An antibody Fv against a DUF2188 domain protein

The target was a DUF2188 domain-containing protein from Marinicauda pacifica, possibly a single domain of it.

Target sequence: MAQATARFVSPREDGSWDNKAANASRASSVHETQADAVEAAKTTLRNQGGGELSIQASNGQVREKVSVPGKQHARVLNQ

Starting Fv: VH: QVQLQQWGAGLLKPSETLSLTCGVYGESVKNYYWSWVRQPPGKRLEWIGEILHRRRPDYHPSLKSRVTISLDMSKNQFSLNLTSVTAADTAVYFCARLDQDGDTSGAPWGQGTLVTVSS VL: DIQMTQSPSFVSASVGDRVTITCRASQGIGNNLAWYQQKPGKAPKLVIYAASNLQSGVPSRFSGSGSGTEFTLTISSLQPEDFATYYCQHGSNYASFGQGTKLEIK

The predicted pose of the binder on its target:
């Protein structure tokens, strides 16, 4: 079974926030606020079948980890 | 779903400036890296450079002295200027969002513009 | 500067064949490697990202593997629509594309 995708929301020196895959050399997107970066990261993880989001504080330490479920689809209709 | 559409003049004389614009639809330009890539006839894809809002653009070292990439936030567009063109600059030019790290939004590319520099 | 070298430059194959294309980086790039498919007159289309992850909407017969300096793209059972040129690309400080592998029908 493939490992769930991991993403980080990380601060930059200019006060913006990265949405970045765990092993990436550069961000997928950059946002003015942590909240916007978190929403972008959650959207990416939902589309990729879910995964773990690590949210860093302004000092760079991981403050929160969130398990993001994948997109729900036709399963509801089959129940 | 993000879509890119590009435009600009496709026929230039030597020494002129190539100018292309890429419109971004379905997403704001301000949050992502936006790239220009070109492909000379029969040759490999060649990365020209990229821009991220609030950051200095990055350019391929071989083109750095002649290239400018800009964002227009009000129109949600980004652009390419390449000065002092020669026949070696003849290529199909693409705008793109290059995302190798797991973004599933489709890694959109523009339709391409053939730019021919006449002799 | 990281050089990307693809092999082979050309593949002649039949529908149903298994095809493997290799990409070598001059320096270690972890898994920061993408594969693109390009048909004549069209923009490239992402097939594989992060070395081994299948892009949404790409058939499961495509797969990628590798890390560090050596990577492969495999098509398990070639279909008529798979005849195209394939490029690898690393996503370090600036993008760099391999020279391409043209896959032709035999």
């Amino acid at each position: 079974m493939a490992q769930a995708t991991a993403r980080f929301v990380s601060p930059r020196e200019d006060g913006s926030w990265d949405n970045k895959a765990a092993n990436a050399s550069r961000a997928s997107s950059v946002h003015e606020t942590q909240a916007d970066a978190v929403e972008a990261a959650k959207t990416t993880l939902r589309n990729q079948g879910g995964g773990e989001l690590s949210i860093q504080a302004s000092n760079g330490q991981v403050r929160e980890k969130v398990s993001v479920p994948g997109k729900q689809h036709a399963r509801v209709l089959n129940q | 779903q993000v879509q890119l559409q590009q435009w600009g003049a496709g026929l230039l004389k030597p020494s002129e400036t190539l100018s292309l614009t890429c419109g971004v639809y379905g997403e704001s330009v301000k949050n992502y890296y936006w790239s220009w890539v070109r492909q000379p006839p029969g040759k490999r894809l060649e990365w020209i450079g990229e821009i991220l809002h609030r950051r200095r653009p990055d350019y391929h070292p071989s083109l750095k002295s002649r290239v400018t990439i800009s964002l227009d936030m009000s129109k949600n567009q980004f652009s390419l200027n390449l000065t002092s063109v020669t026949a070696a600059d003849t290529a199909v030019y693409f705008c793109a969002r290059l995302d190798q790290d797991g973004d599933t939004s489709g890694a959109p590319w523009g339709q391409g513009t053939l730019v021919t520099v006449s002799s | 500067d990281i050089q990307m070298t693809q092999s082979p430059s050309f593949v002649s194959a039949s529908v149903g064949d298994r095809v493997t294309i290799t990409c070598r980086a001059s320096q270690g790039i972890g898994n920061n490697l993408a594969w693109y498919q390009q048909k004549p007159g069209k923009a490239p289309k992402l097939v594989i990202y992060a070395a081994s992850n299948l892009q949404s909407g790409v058939p499961s017969r495509f797969s990628g593997s590798g890390s560090g300096t050596e990577f492969t793209l495999t098509i398990s059972s070639l279909q008529p629509e798979d005849f195209a040129t394939y490029y690898c690309q690393h996503g370090s400080n600036y993008a760099s594309f391999g020279q391409g592998t043209k896959l032709e029908i035999k």

The site centred on the target's A21–E32 stretch of loop and strand, together with strand residues R7 and R12 and a helix bearing T43, T44, N47 and Q48. Binder residues are marked VH or VL, unmarked residues are the target's, and numbering is sequential along each chain. Every structure and binding effect described here was computed, not measured.

1. The first variant combined VH D101T and VH T104Q in CDR-H3. The aspartate had formed a salt bridge with R7 and a hydrogen bond to S28, while the threonine had grazed N47. The pair was expected to weaken binding. VH T101 rested on S28 and made a backbone hydrogen bond to Q48, and VH Q104 met T43, but these contacts apparently did not replace the lost charge pair.

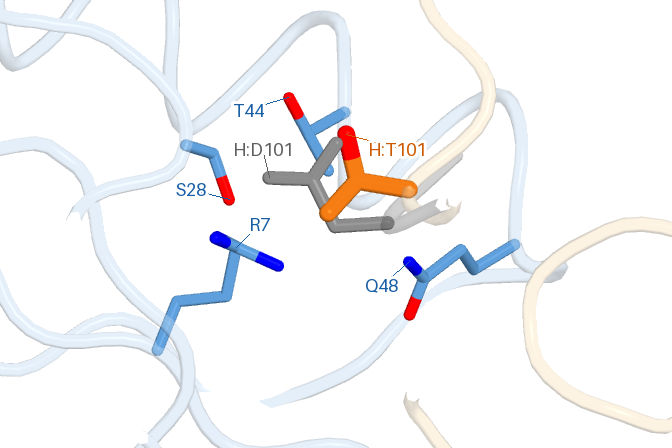
VH D101T near R7, S28, T44 and Q48, with the old side chain gray (overlaid on the new pose), the new one orange and target residues blue. The close-ups each come from a single predicted structure, whose polar contacts are dashed; the text counts only contacts that most of the models share.

2. VH Y32I replaced a CDR-H1 ring lying against S29, and VH G102S replaced a glycine skimming T44. The predicted result was weaker binding than the running best. Both new side chains made only marginal contact, suggesting that isoleucine could not reproduce the ring's broad surface.

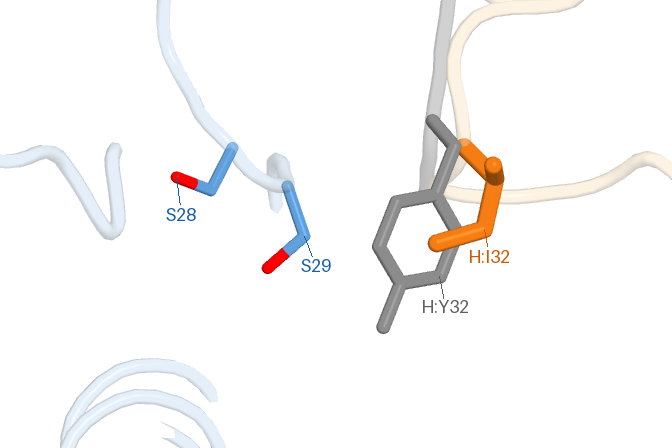
VH Y32I beside S28 and S29.

3. VH D101N neutralised the partner of R7 and S28, while VL Y49V shortened a framework residue at the edge of Q48. Grafting them onto the running best loosened its modelled grip. Asparagine made only a backbone hydrogen bond to Q48, and valine made no lasting contact. An amide resembles aspartate in shape but lacks its charge, which may have contributed.

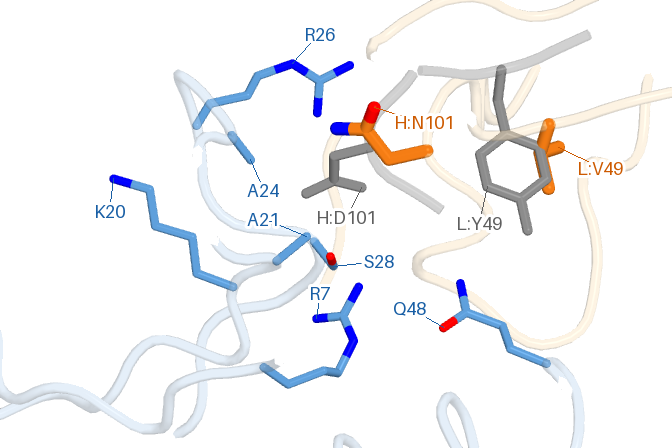
VH D101N and VL Y49V amid R7, R26, S28 and Q48.

4. VH N31V altered a residue that lay against H31 and bonded backbone to backbone with V30; VH E50Y removed a salt bridge to R26. Together they were expected to weaken binding. The backbone bond survived and tyrosine still touched R26, so the lost charge pair or H31 contact may have been responsible.

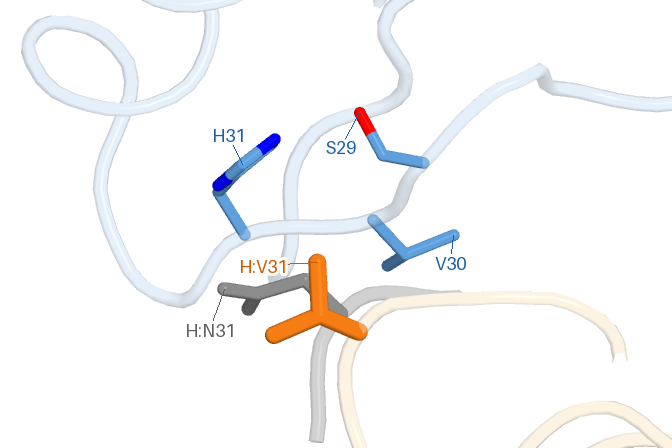
VH N31V alongside S29, V30 and H31.

5. VH L98K changed a leucine that brushed R26, and VH D101S changed the partner of R7 and S28. Predicted binding fell sharply. No reliable pose emerged, although adding positive charge and removing negative charge near arginines was a plausible cause.

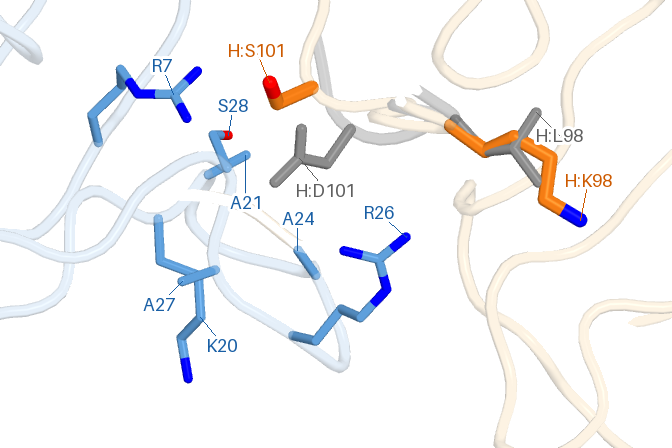
VH L98K and VH D101S, overlaid on the earlier pose, near R7, R26 and S28.

6. VH Y33Q removed a ring pressed against R26, and VL Y49L replaced the tyrosine bordering Q48. Adding these mutations greatly loosened the computed grip. The Fv could not be placed with confidence, leaving the individual effects unresolved.

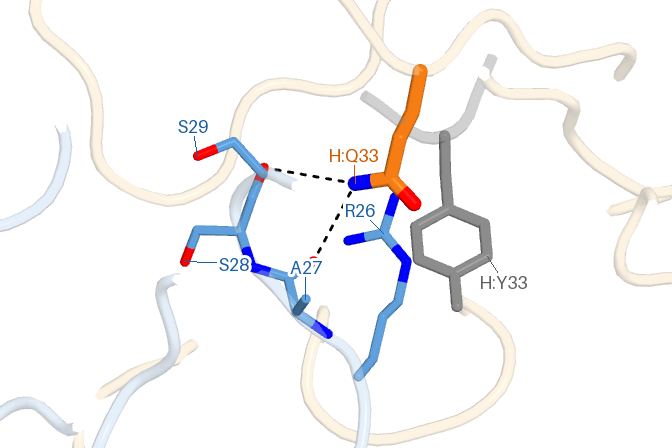
VH Y33Q beside R26, A27, S28 and S29.

7. VL G30Y and VL N32F enlarged CDR-L1 residues that had made no consistent target contact. They were expected to improve binding, and the variant became the running best. Tyrosine settled against N23, and phenylalanine covered A21, N23 and A24. The loop's small alanines probably left an accessible surface for flat rings.

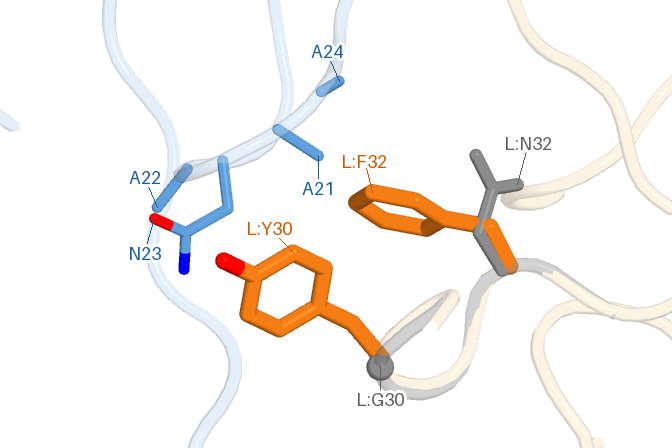
VL G30Y and VL N32F by A21–A24, with the old binder overlaid on the new pose.

8. VH D101K, alone, reversed the charge that had engaged R7 and S28. The prediction was much weaker binding. Lysine lay against A24 instead, and neighbouring CDR-H3 contacts shifted. Losing the salt bridge and bringing a cation into an arginine-rich site probably both counted against it.

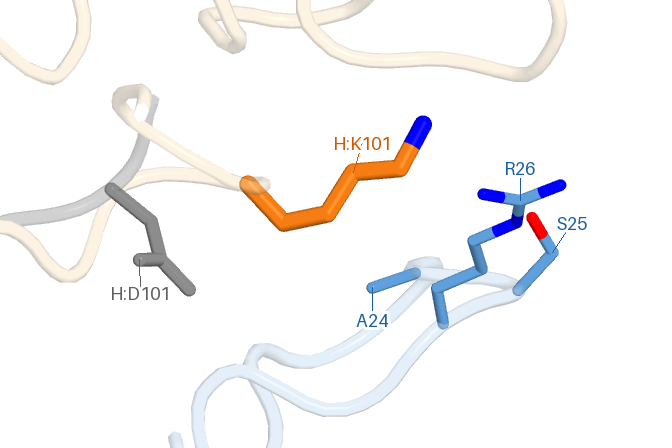
VH D101K near A24, S25 and R26, with the old binder overlaid on the new pose.

9. VH Q100Y replaced a glutamine in slight contact with R26. Grafting it onto the running best tightened the predicted grip, and it was carried forward. Tyrosine only grazed A24 and S28, while VL A50 came to rest on Q48. These contacts did not clearly explain the gain.

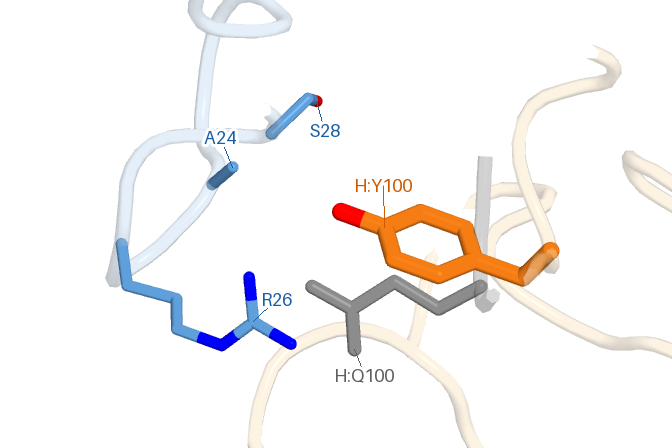
VH Q100Y near A24, R26 and S28.

10. VH K30R changed a lysine skirting V30 and E32, and VH N31R changed the asparagine contacting V30 and H31. The combination was expected to weaken binding. VH R30 gained a salt bridge with E32 and VH R31 kept the earlier contacts, but VH D101 lost touch with T44. The extra bulk may have disturbed the fit.

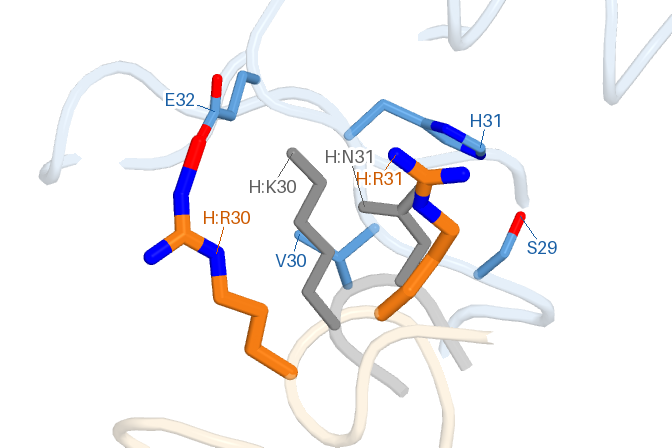
VH K30R and VH N31R along S29–E32.

11. VH N31R, again at V30 and H31, was paired with VL N93G, which removed a CDR-L3 side chain brushing S25. Computed binding was weaker than the running best. Arginine kept the backbone bond but left H31, and glycine had no stable contact. Arginine may have fitted this strand edge poorly.

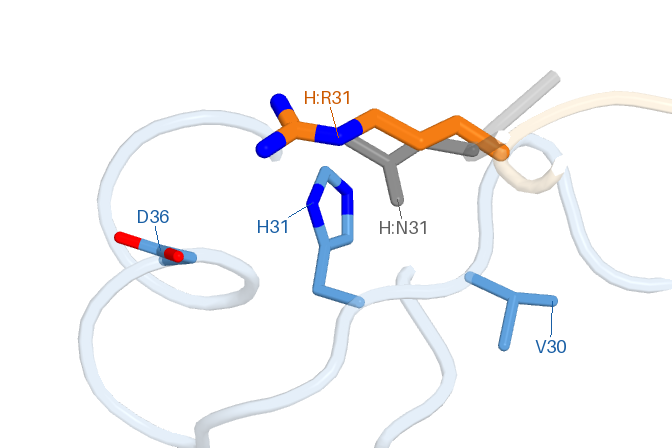
VH N31R near V30, H31 and D36.

12. VH Y32T and VH Y33D removed the rings lying on S29 and R26. Introducing both severely loosened the modelled grip. No dependable pose was found, suggesting that small polar residues could not replace the aromatic surface, even with a charge complementary to R26.

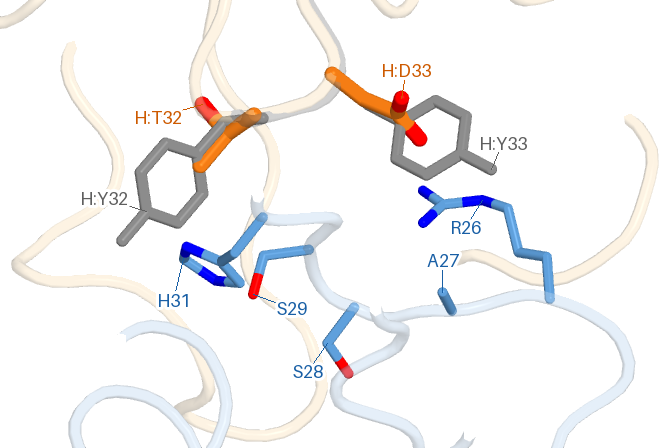
VH Y32T and VH Y33D, overlaid on the earlier pose, near R26–S29 and H31.

13. VL A95P changed a CDR-L3 alanine with no regular target contact. It was expected to leave binding about as it was, and was not retained. Proline merely skimmed R26, probably too lightly to matter.

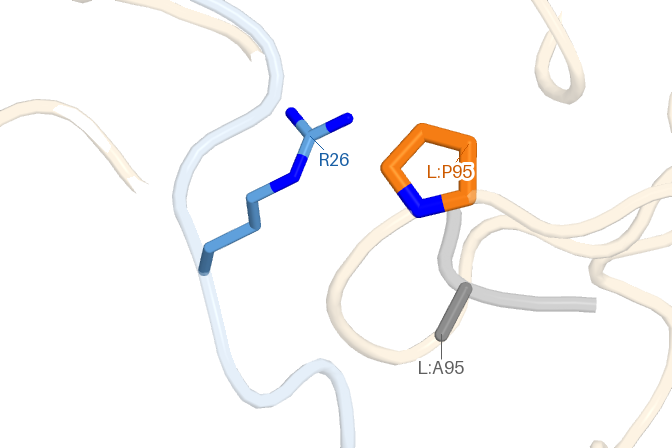
VL A95P near R26.

14. VH Y33F removed the hydroxyl from the ring on R26, while VH D101A truncated a residue contacting R7, S28, T44 and Q48. Predicted binding was essentially unchanged, and the running best stood. Phenylalanine stayed on R26, and VH D103 took over the R7 salt bridge and S28 hydrogen bond. This suggested that a neighbouring carboxylate could stand in, perhaps helped by a new salt bridge between VH R55 and D18.

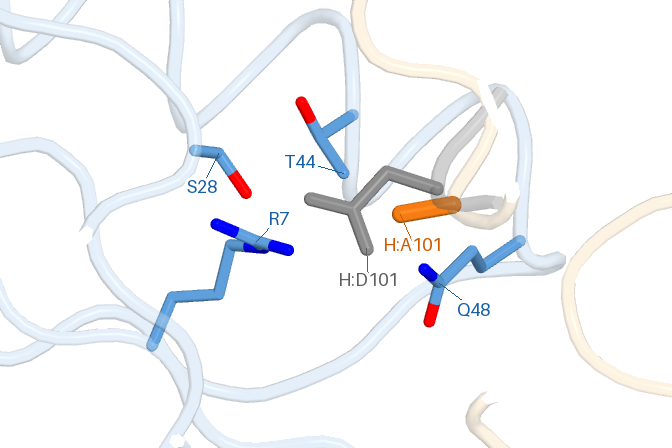
VH D101A among R7, S28, T44 and Q48.

15. VH R55E reversed a CDR-H2 charge that touched V30 and sat against the like-charged R12; VL N93G again removed the light contact with S25. Grafting both onto the running best tightened its computed grip, and both were kept. Glutamate formed a salt bridge with R12, while glycine only grazed R26. Turning repulsion into attraction was the likelier explanation, though neither mutation was tested alone.

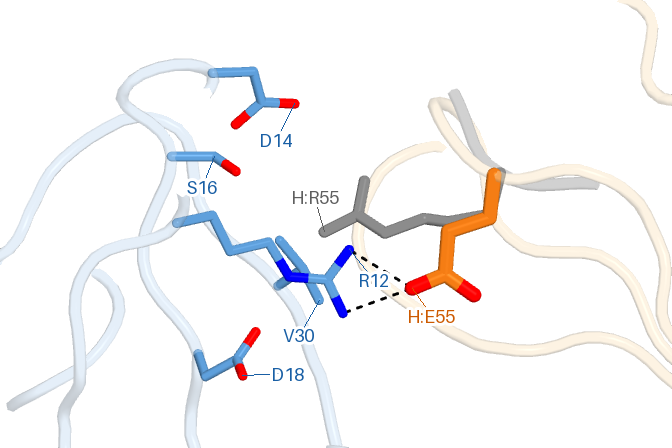
VH R55E near R12, D14, S16, D18 and V30.

16. VH N31H replaced the asparagine nestled against V30 and H31. It was expected to weaken binding. Histidine preserved the backbone pairing and H31 contact and added a hydrogen bond to the V30 backbone, but no longer packed against V30. As with the earlier replacements, asparagine's compact, polar shape may simply have fitted better.

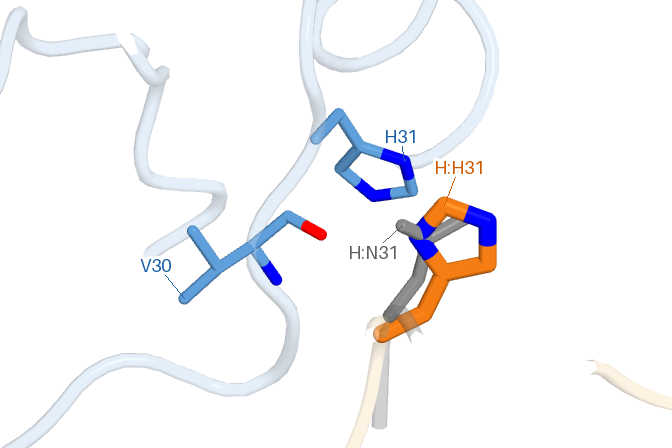
VH N31H beside V30 and H31.

17. VH Y33Q again removed the ring on R26, now with VH G102N, at a glycine whose backbone bonded to N47. Modelled binding dropped steeply. Glutamine touched R26 and bonded to the A27 backbone, but VH N102 and VL Y49 both lost their hydrogen bonds to N47. The missing ring and the disturbed helix contacts could each have contributed.

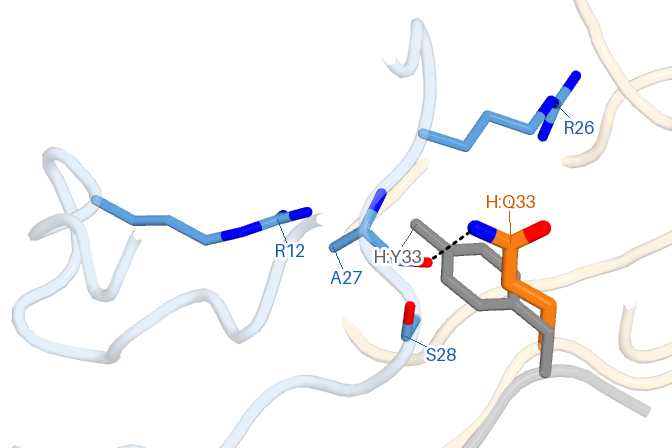
VH Y33Q near R12, R26, A27 and S28.

18. VH Y33I put a branched side chain in place of the ring on R26, and VL F32Y added a hydroxyl to the ring covering A21, N23 and A24. Grafting them onto the running best greatly loosened its predicted grip. Isoleucine still met R26 but could offer no cation–π interaction. Tyrosine stayed on A21 and bonded to the A22 backbone, yet left N23 and A24. Either change could have been costly.

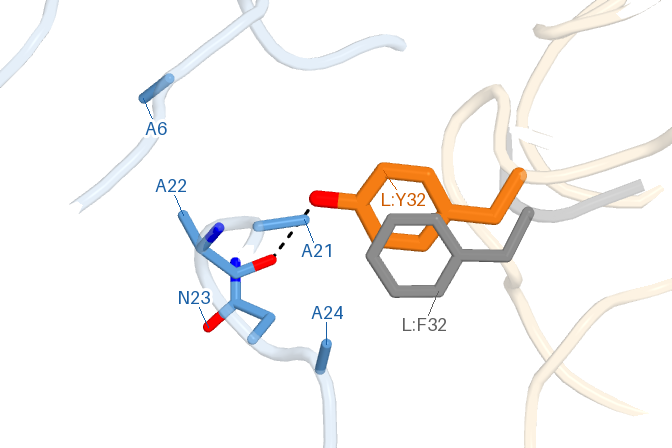
VL F32Y near A6 and A21–A24.

The best design overall was variant 15, carrying VH R55E and Q100Y with VL G30Y, N32F and N93G. It had a confidently modelled interface and was predicted to bind far better than the starting Fv.

Final Fv: VH: QVQLQQWGAGLLKPSETLSLTCGVYGESVKNYYWSWVRQPPGKRLEWIGEILHRERPDYHPSLKSRVTISLDMSKNQFSLNLTSVTAADTAVYFCARLDYDGDTSGAPWGQGTLVTVSS VL: DIQMTQSPSFVSASVGDRVTITCRASQGIYNFLAWYQQKPGKAPKLVIYAASNLQSGVPSRFSGSGSGTEFTLTISSLQPEDFATYYCQHGSGYASFGQGTKLEIK

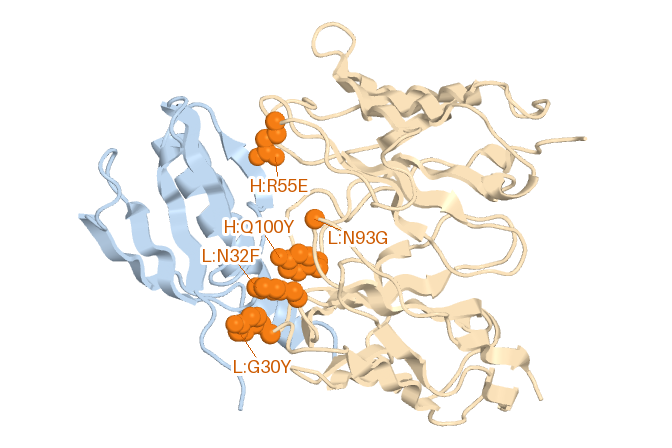
The final complex, with the target pale blue, the binder pale orange and side chains that differ from the start as orange spheres.

The predictions favoured a binder that met this target's arginines with acids: VH E55 for R12, VH E50 for R26, and VH D101 for R7, where VH D103 could apparently substitute. E32 was paired with the basic VH K30 and VH R54. Aromatic rings were favoured at VH 33 against R26, where phenylalanine appeared tolerable, and at VL 30 and VL 32 over the A21–A24 loop. Tyrosine was also preferred at VH 100, for less evident reasons.

The predictions further favoured retaining VH N31 against V30 and H31, and, on the evidence of paired mutations only, VH Y32 on S29 and VH G102 and VL Y49 at N47. They argued against positive charge facing R7 or R12, non-aromatic residues at VH 33, and giving up close packing for an extra hydrogen bond.